The binder, an antibody Fv, covers a surface of the iron transporter FeoA where nonpolar side chains on neighbouring strands meet proline-containing loops, with a pair of arginines at one edge.

FeoA sequence: MPNNVCLLSDLTPGDSAIITSISEEAPDAVRRRLNDLGFAPGTPITMTRRAPMGDPSMFRLRDYNICLRKSEAQQLHVTTPTSP

Starting design: VH: DVQLQESGPSLVKPSQTLSLTCSVTGDSISDGVWSWIRKFPGNRLEYMGYVFWNGKTYYNPSLKSRISITRDTSKNQYYLDLNSVTTEDTATYYCANHPFDYWGQGTLVTVSA VL: DIVLTQSPATLSVTPGNSVSLSCRASQSVEKNLHWYQQKSHESPRLLIKYASTLQSGIPSRFSGSGSGTDFTLSINSVETEDFGMYFCQQLLVFPYTFGGGTKLEIK

Predicted starting complex, target first:
């Protein structure tokens, strides 16, 4: 994978990213749910917090917050900008 | 509809700081991702950096510590500061939103002694 | 940085004919590629997003194709208002680099 490309599940609180794709290996039900929730290529997203047990994680999209479990978030590829 | 407009000086001397303002109407800068892009003479475009709705900024490594992007959410404006300019920074500067469907009209900044 | 090479640098066409513009990336950008039109003294105008999705308000004579490293912008039956510069931009790996442009001019 190119530099700065990782999984949404790899983000930590305060990280920002832009969604690049949904995994081709994602289960159909997961893919459909992620599409319905607006996790499309080009969507900006920030990781806001993780539950104390480490799952689920909360993310902010432009208009709302949504919690995803690791099994869902790991199906999303994101580009993460790096500042020197 | 969203509109962006750049403003600032058209002439800057070498070693000074180039400072530009992008004024945004039709959307709140607290709800989006906002960019600076420049076009050099000869039609070369360079993505300079952007700022997310949480205030986090990301800069092109080619600009290193010379670039700063800031915002004033109460004025719905965001800003570009480029330090220690040289004549190689002469360009037309654009502000734009993500996903790049709205651009300002651009402002030419000339760096000259 | 990912380098985008656009070809040809200049393309002369008679209105009514169709053309294709090429953008080649130095490494795969998957489908993360936009196409822009820029006319003299104007800002860039988004035409195609994510390789093949037509931006709202853009005429259907514009289309995009490709994935990975090789991308094409096609204009079916060029109209006089289509003359100008065309740029590609990749959006997979920051910084989001642009191609050098193709000038479309009247033959």
């Amino acid at each position: 994978m190119p530099n700065n490309v990782c999984l949404l599940s790899d983000l930590t609180p305060g990280d920002s990213a832009i969604i690049t794709s949904i995994s081709e290996e994602a289960p159909d039900a997961v893919r459909r749910r992620l599409n319905d929730l607006g996790f499309a290529p080009g969507t900006p997203i920030t990781m806001t917090r993780r539950a104390p047990m480490g799952d689920p994680s909360m993310f902010r999209l432009r208009d709302y917050n949504i919690c995803l479990r690791k099994s869902e978030a790991q199906q999303l590829h994101v580009t993460t900008p790096t500042s020197p | 509809d969203v509109q962006l407009q750049e403003s600032g000086p058209s002439l800057v001397k070498p070693s000074q700081t180039l400072s530009l303002t992008c004024s945004v109407t039709g959307d709140s800068i607290s709800d989006g991702v906002w960019s600076w892009i420049r076009k050099f003479p000869g039609n070369r475009l360079e993505y300079m950096g952007y700022v997310f709705w949480n205030g986090k900024t990301y800069y092109n490594p080619s600009l290193k510590s010379r670039i700063s992007i800031t915002r004033d959410t109460s004025k719905n404006q965001y800003y570009l500061d480029l330090n220690s300019v040289t004549t190689e920074d002469t360009a037309t500067y654009y502000c734009a939103n993500h996903p790049f469907d709205y651009w300002g009209q651009g402002t030419l900044v000339t760096v000259s002694a | 940085d990912i380098v985008l090479t656009q070809s040809p640098a200049t393309l002369s066409v008679t209105p009514g004919n169709s053309v294709s513009l090429s953008c080649r990336a130095s490494q795969s950008v998957e489908k993360n590629l936009h196409w822009y039109q820029q006319k003299s003294h104007e800002s860039p105008r988004l035409l195609i997003k994510y390789a093949s999705t037509l931006q709202s308000g853009i005429p259907s004579r514009f289309s995009g194709s490709g994935s990975g490293t090789d991308f094409t912008l096609s204009i079916n039956s060029v109209e006089t208002e289509d003359f100008g510069m065309y740029f590609c931009q990749q959006l997979l790996v920051f910084p989001y680099t642009f191609g050098g442009g193709t000038k479309l001019e009247i033959k």

All structures and outcomes here are computed rather than measured, with effects on binding inferred from how the predicted interfaces score. Residues are numbered sequentially along each chain, not by an antibody scheme, and those without a heavy-chain or light-chain label belong to FeoA. Each trial modifies the reference, the best design so far, and is compared with it.

## Trial 1

Q: What does heavy-chain W53Y/light-chain V93T do to the starting design?

A: It scores far below the reference. Heavy-chain Trp53, in CDR-H2, lies against Pro44 to Thr46 and Arg60 to Arg62, hydrogen-bonding to Thr46, while light-chain Val93, in CDR-L3, meets Pro2. Both substitutions reduce nonpolar surface, but the variant cannot be placed reliably, and neither can be singled out.

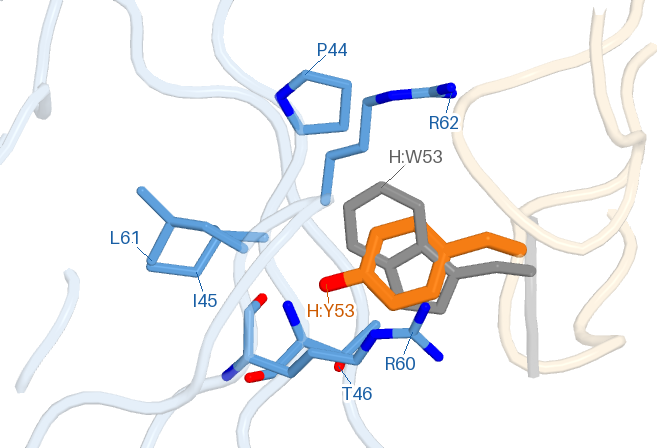
Heavy-chain W53Y is overlaid on the reference pose, with the old side chain gray, the new one orange, and FeoA's Pro44 to Thr46 and Arg60 to Arg62 blue. Here and below, any dashes link polar atoms that lie close in one sampled model; the text counts only contacts that most of the models share.

## Trial 2

Q: How does light-chain E30I, in CDR-L1, fare?

A: It scores about level with the reference and is not kept. The glutamate only grazes Ser21, and isoleucine finds no lasting partner. Elsewhere, heavy-chain Tyr50 leaves Ile18 at no evident cost.

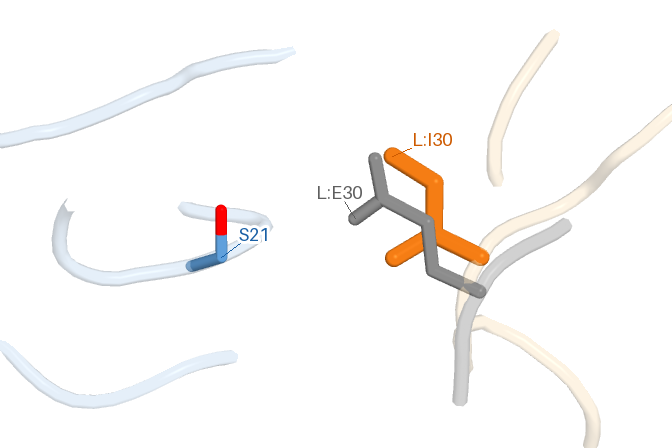
Light-chain E30I appears beside FeoA's Ser21.

## Trial 3

Q: What follows from heavy-chain D31S with light-chain L91I/Y96S?

A: The variant falls far below the reference, with no dependable placement. Serine cannot preserve the salt bridge from heavy-chain Asp31, in CDR-H1, to Arg60, or replace the ring of light-chain Tyr96 against Ile18. Either loss could matter, whereas light-chain Leu91 only brushes Thr79.

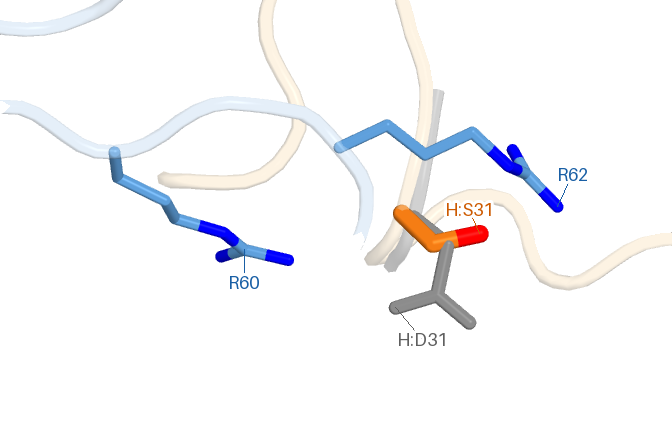
Heavy-chain D31S is overlaid on the reference pose near Arg60 and Arg62.

## Trial 4

Q: Where does light-chain Q27I/Y50W land?

A: It roughly ties with the reference, which stays. In CDR-L2, tryptophan covers Pro41 and Gly42 just as tyrosine does. Light-chain Ile27 settles against Pro2 and light-chain Asn32 against Thr20, but this extra packing brings no clear gain.

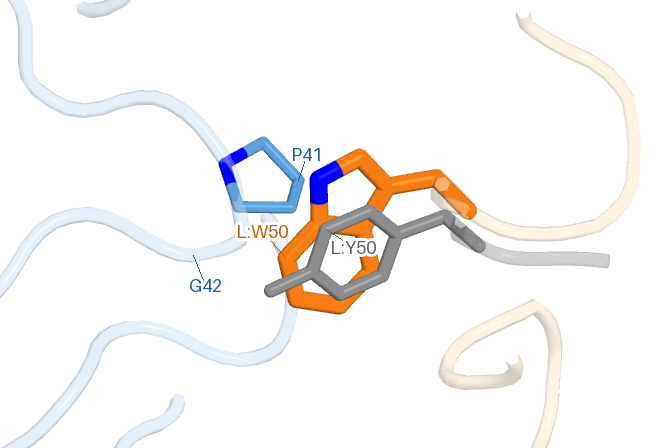
Light-chain Y50W is shown with Pro41 and Gly42.

## Trial 5

Q: What about light-chain N32Y/V93T?

A: This pair scores far below the reference, and its position on FeoA is uncertain. Light-chain Asn32 skims Thr20, where a bulky ring might not fit. Alternatively, the polar threonine, shared with trial 1, may suit Pro2 poorly.

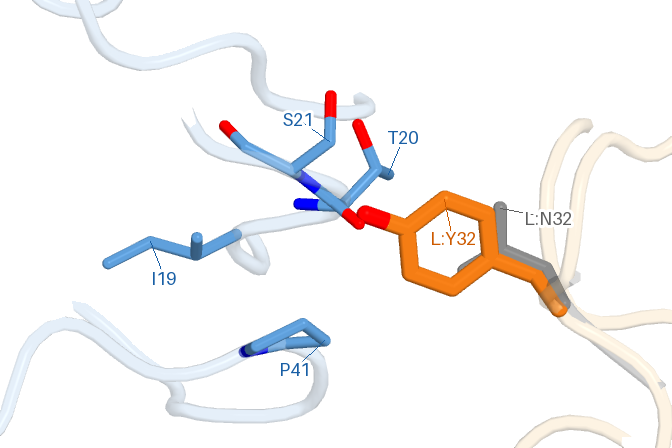
Light-chain N32Y is overlaid on the reference pose near Ile19, Thr20, Ser21 and Pro41.

## Trial 6

Q: How does heavy-chain F52Q/light-chain Y96V compare?

A: It ends far below the reference, without a trustworthy model of the complex. Heavy-chain Phe52 spans Ser16, Ala17, Ile18 and Pro44, and light-chain Tyr96 also meets Ile18. Removing both rings probably strips cover from this largely nonpolar patch.

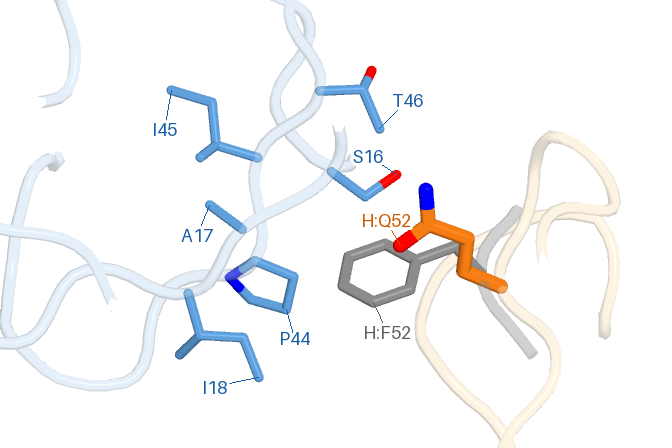
Heavy-chain F52Q is overlaid on the reference pose beside Ser16 to Ile18 and Pro44.

## Trial 7

Q: What happens with heavy-chain G32Y/W53S and light-chain Y96F?

A: The result scores far below the reference. Serine gives up the broad face that heavy-chain Trp53 presents to Pro44 and Arg62, tyrosine adds bulk near Arg62, and the light-chain ring on Ile18 loses its hydroxyl. The lost tryptophan surface is a plausible cause, though no reliable structure confirms it.

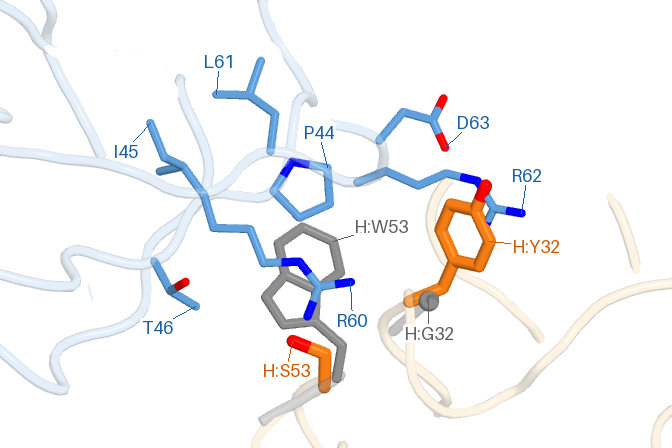
Heavy-chain G32Y/W53S is overlaid on the reference pose near Pro44 to Thr46 and Arg60 to Asp63.

## Trial 8

Q: How does heavy-chain G32S/light-chain N32M fare?

A: It scores above the reference and replaces it. Light-chain Met32 rests against Thr20, which asparagine scarcely reaches, while heavy-chain Ser32 remains marginal at Arg62. Heavy-chain Tyr50 and Phe52 lose some packing around Ile18. Methionine's flexible, nonpolar chain may suit the threonine methyl group, but neither substitution is tested alone.

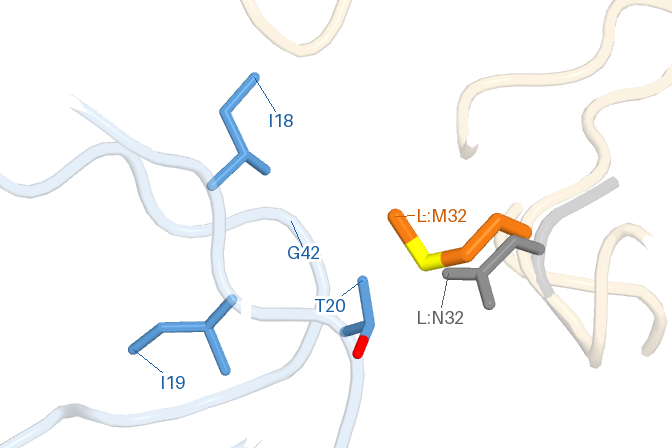
Light-chain N32M is shown with Ile18 to Thr20 and Gly42.

## Trial 9

Q: What comes of heavy-chain V33P/W53Y?

A: It drops far below the reference and cannot be positioned with confidence. Heavy-chain Val33 and Trp53 both touch Pro44. Proline removes a backbone NH and could distort CDR-H1, although the smaller ring may also contribute.

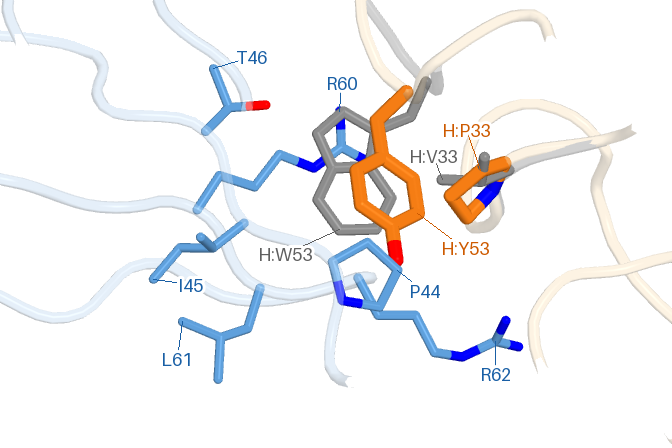
Heavy-chain V33P/W53Y is overlaid on the reference pose near Pro44, Thr46, Arg60 and Arg62.

## Trial 10

Q: What comes of heavy-chain I29V/W53Y?

A: Scoring above the reference, this pair is carried forward. Heavy-chain Tyr53 keeps the tryptophan's packing and trades its Thr46 hydrogen bond for bonds to the Pro44 and Arg62 backbone. Heavy-chain Tyr50 regains Ile18, while heavy-chain Asp31 approaches the like-charged Asp63.

Heavy-chain position 29 has no steady contact before or after, so any contribution is presumably indirect. Tyrosine evidently can fit, which suggests that trials 1 and 9 reflect its accompanying substitutions or context.

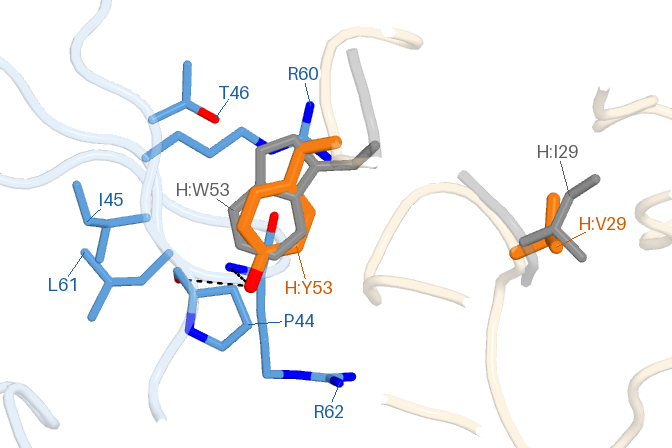
Heavy-chain I29V/W53Y appears with Pro44 to Thr46 and Arg60 to Arg62.

## Trial 11

Q: Where does heavy-chain Y50D/N54T with light-chain L92V land?

A: It scores far below the reference. Aspartate loses the hold of heavy-chain Tyr50 on Ile18 and Pro81, and heavy-chain Phe52 also leaves Ile18. Light-chain Val92 keeps backbone bonds to Asn4 and Thr79 but exchanges Val5 and Thr20 for Pro2. Heavy-chain position 54 stays peripheral, so lost nonpolar packing seems the likeliest explanation.

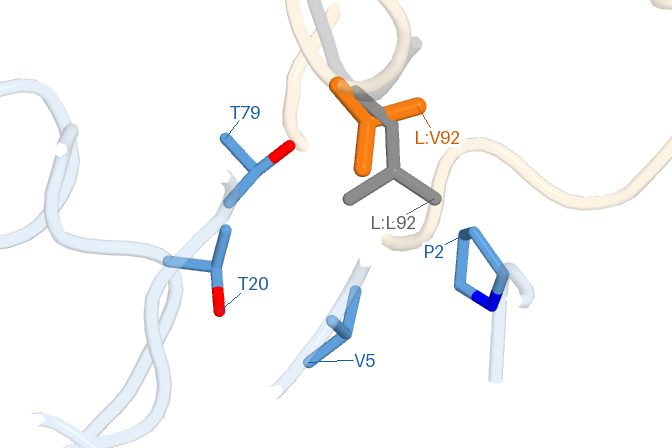
Light-chain L92V is shown with Pro2, Val5, Thr20 and Thr79.

## Trial 12

Q: What does heavy-chain F52W do on its own?

A: It scores above the reference and takes its place. The larger ring retains Ser16, Ala17, Ile18, Pro44 and Pro81 and reaches Ile45, probably filling this patch more fully. Heavy-chain Tyr50 and light-chain Tyr50 gain hydrogen bonds to the backbone of Pro81 and Pro41, respectively, although nearby tyrosines give up some packing. Here the gain belongs to one substitution.

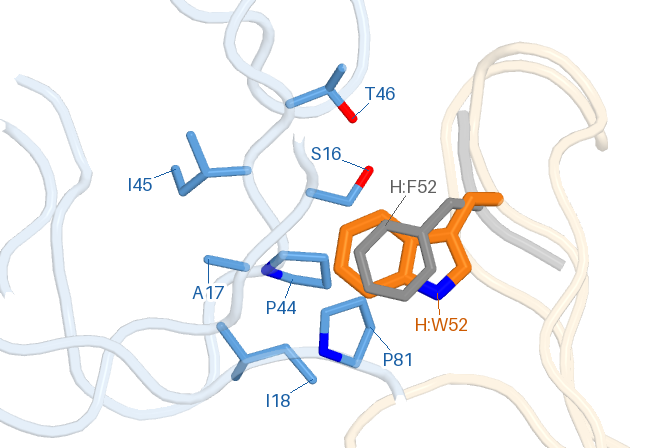
Heavy-chain F52W appears with Ser16 to Ile18, Pro44 to Thr46 and Pro81.

## Trial 13

Q: How does heavy-chain D31K/light-chain F94V compare?

A: The pair falls far below the reference, leaving the binding arrangement uncertain. Lysine replaces the salt-bridge partner of Arg60 with a positive charge, which Arg60 and Arg62 would be expected to repel. Valine also removes the light-chain ring lying on Pro81 and Thr82.

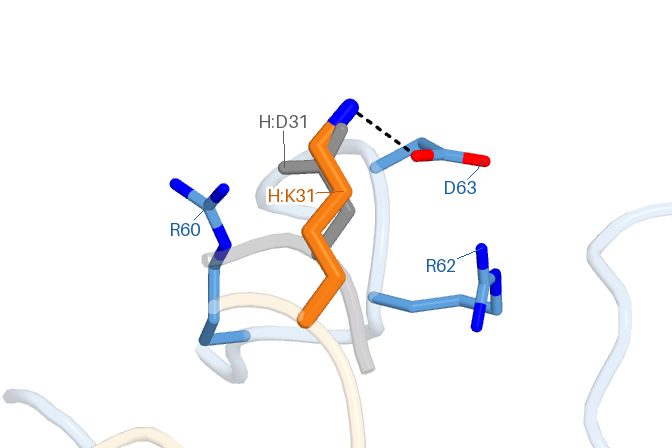
Heavy-chain D31K is shown with Arg60, Arg62 and Asp63.

## Trial 14

Q: What follows from heavy-chain Y53G/light-chain Y50D?

A: It scores far below the reference, and no convincing placement emerges. Glycine erases the side chain bonded to the Pro44 and Arg62 backbone, while aspartate puts a charge where a ring covers Pro41 and Gly42. Both changes plausibly hurt.

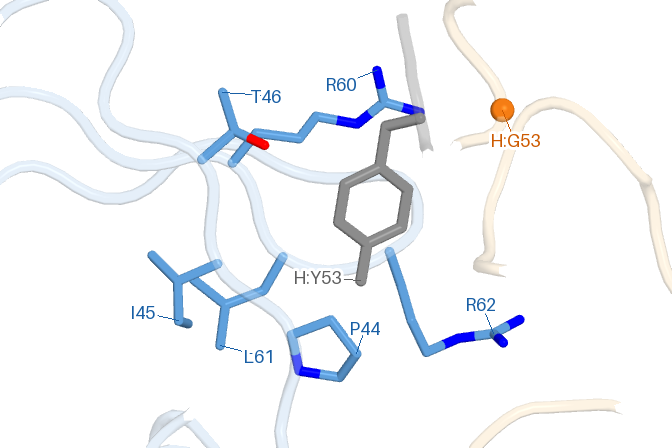
Heavy-chain Y53G is overlaid on the reference pose near Pro44, Arg60 and Arg62.

## Trial 15

Q: What about heavy-chain W52F/P99N with light-chain M32A?

A: This variant lands far below the reference, with an unreliable predicted complex. It shrinks both the ring over Ile18 and Pro44 and the side chain against Thr20. Heavy-chain Pro99 only grazes Gly42 but may help shape CDR-H3. These effects cannot be separated.

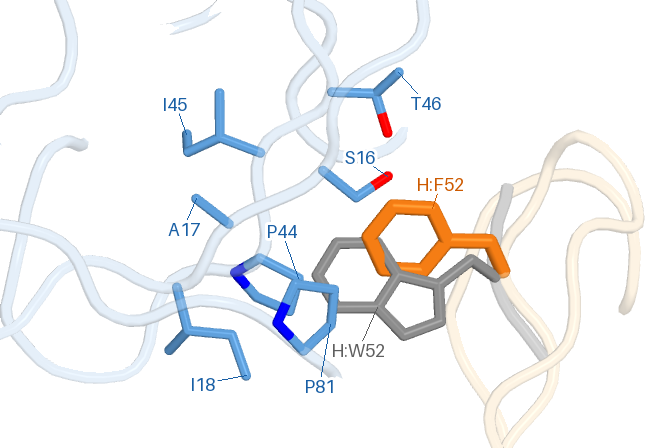
Heavy-chain W52F is overlaid on the reference pose near Ser16, Ile18, Pro44 and Pro81.

## Trial 16

Q: How does heavy-chain D27S with light-chain E30I/Y50F fare?

A: It scores above the reference, and all three substitutions are kept. Light-chain Ile30 meets Pro2, light-chain Phe50 still covers Pro41 and Gly42 without the tyrosine's hydrogen bond, and heavy-chain Pro99 closes on Gly42. Arg62 loses its salt bridge to heavy-chain Asp27 and its hydrogen bonds to heavy-chain Asp31 and Ser32.

Added packing may outweigh these polar losses, but the contacts do not clearly explain the gain, and light-chain E30I alone is neutral in trial 2.

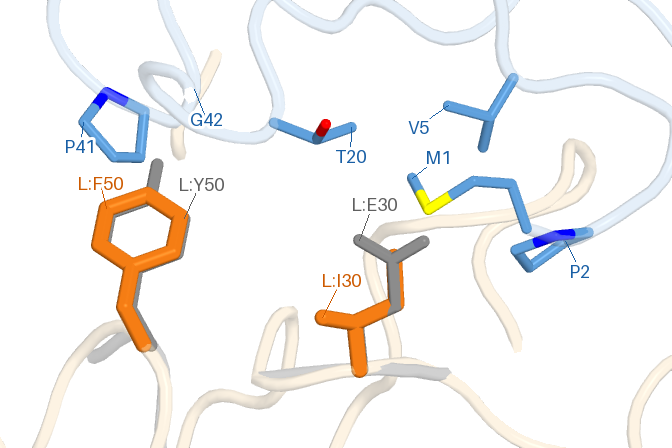
Light-chain E30I/Y50F appears with Pro2, Val5, Thr20, Pro41 and Gly42.

## Trial 17

Q: What happens with heavy-chain W52F/light-chain F50Y?

A: Restoring these starting residues scores below the reference. The smaller heavy-chain ring loses Ala17, and heavy-chain Pro99 slips from Gly42, although light-chain Tyr50 still covers Pro41 and Gly42. New packing elsewhere on Ile18 and Ser83 apparently does not compensate, consistent with trial 12's preference for tryptophan.

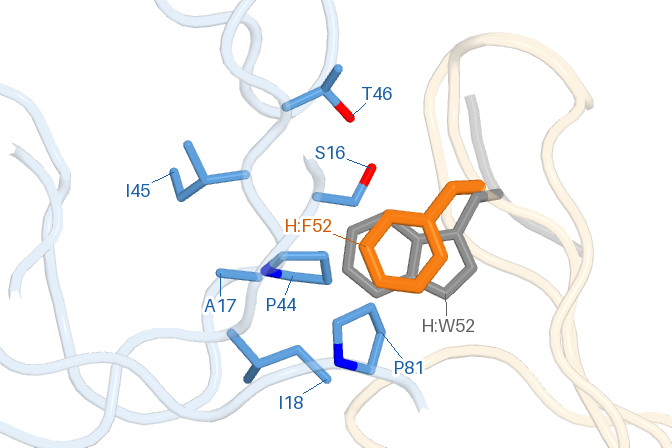
Heavy-chain W52F is shown with Ser16 to Ile18, Pro44 and Pro81.

## Trial 18

Q: Where does light-chain S28F/F50W land?

A: It scores below the reference. Light-chain Phe28 merely brushes Pro2, as serine does, and light-chain Trp50 covers the same Pro41 and Gly42. The added bulk finds no new partner and may be what draws heavy-chain Pro99 off Gly42.

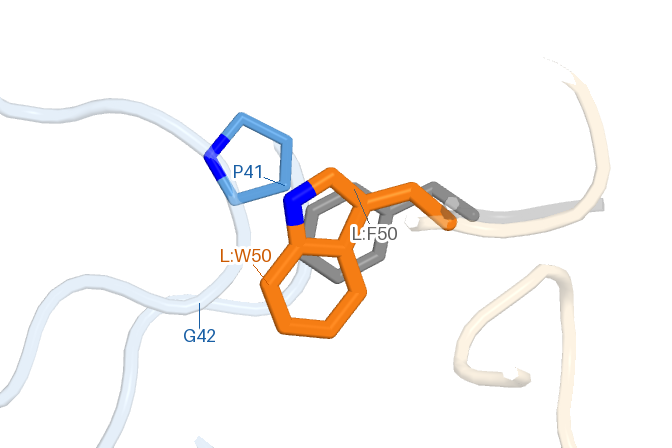
Light-chain F50W appears beside Pro41 and Gly42.

## The final design

The best design comes from trial 16 and scores far above the start, with a confidently predicted interface. It carries heavy-chain D27S/I29V/G32S/F52W/W53Y and light-chain E30I/N32M/Y50F.

Final sequence: VH: DVQLQESGPSLVKPSQTLSLTCSVTGSSVSDSVWSWIRKFPGNRLEYMGYVWYNGKTYYNPSLKSRISITRDTSKNQYYLDLNSVTTEDTATYYCANHPFDYWGQGTLVTVSA VL: DIVLTQSPATLSVTPGNSVSLSCRASQSVIKMLHWYQQKSHESPRLLIKFASTLQSGIPSRFSGSGSGTDFTLSINSVETEDFGMYFCQQLLVFPYTFGGGTKLEIK

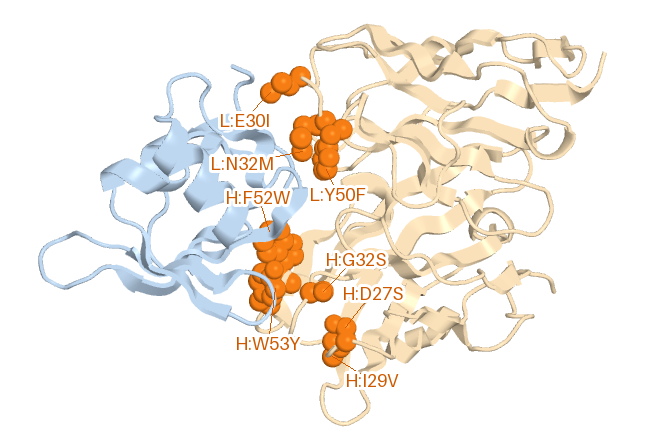
The final complex shows FeoA in pale blue and the binder in pale orange, with side chains that differ from the start as orange spheres.

## What FeoA wants from a binder

The predictions favor an aromatic CDR-H2 over the strands around Ile18 and Pro44. Tryptophan at heavy-chain 52 has the cleanest support. Beside it, heavy-chain Tyr53, introduced together with heavy-chain Val29, combines packing with hydrogen bonds to FeoA's backbone, and heavy-chain Tyr50 covers Pro81. An acid at heavy-chain 31 pairs with Arg60, whereas the salt bridge to Arg62 appears dispensable.

On the light chain, the favored side chains are nonpolar: methionine at 32 against Thr20, phenylalanine at 50 over Pro41 and Gly42, leucine at 92 near Pro2 and Thr79, and phenylalanine at 94 on Pro81.

The predictions argue against trading interface rings for small or charged residues, placing a positive charge near the arginines, or putting proline at heavy-chain 33. Every variant that alters light-chain Val93 or Tyr96 also scores far below its reference. These warnings all come from combined substitutions, and as heavy-chain W53Y shows, a substitution found in a losing combination can belong to a winning one.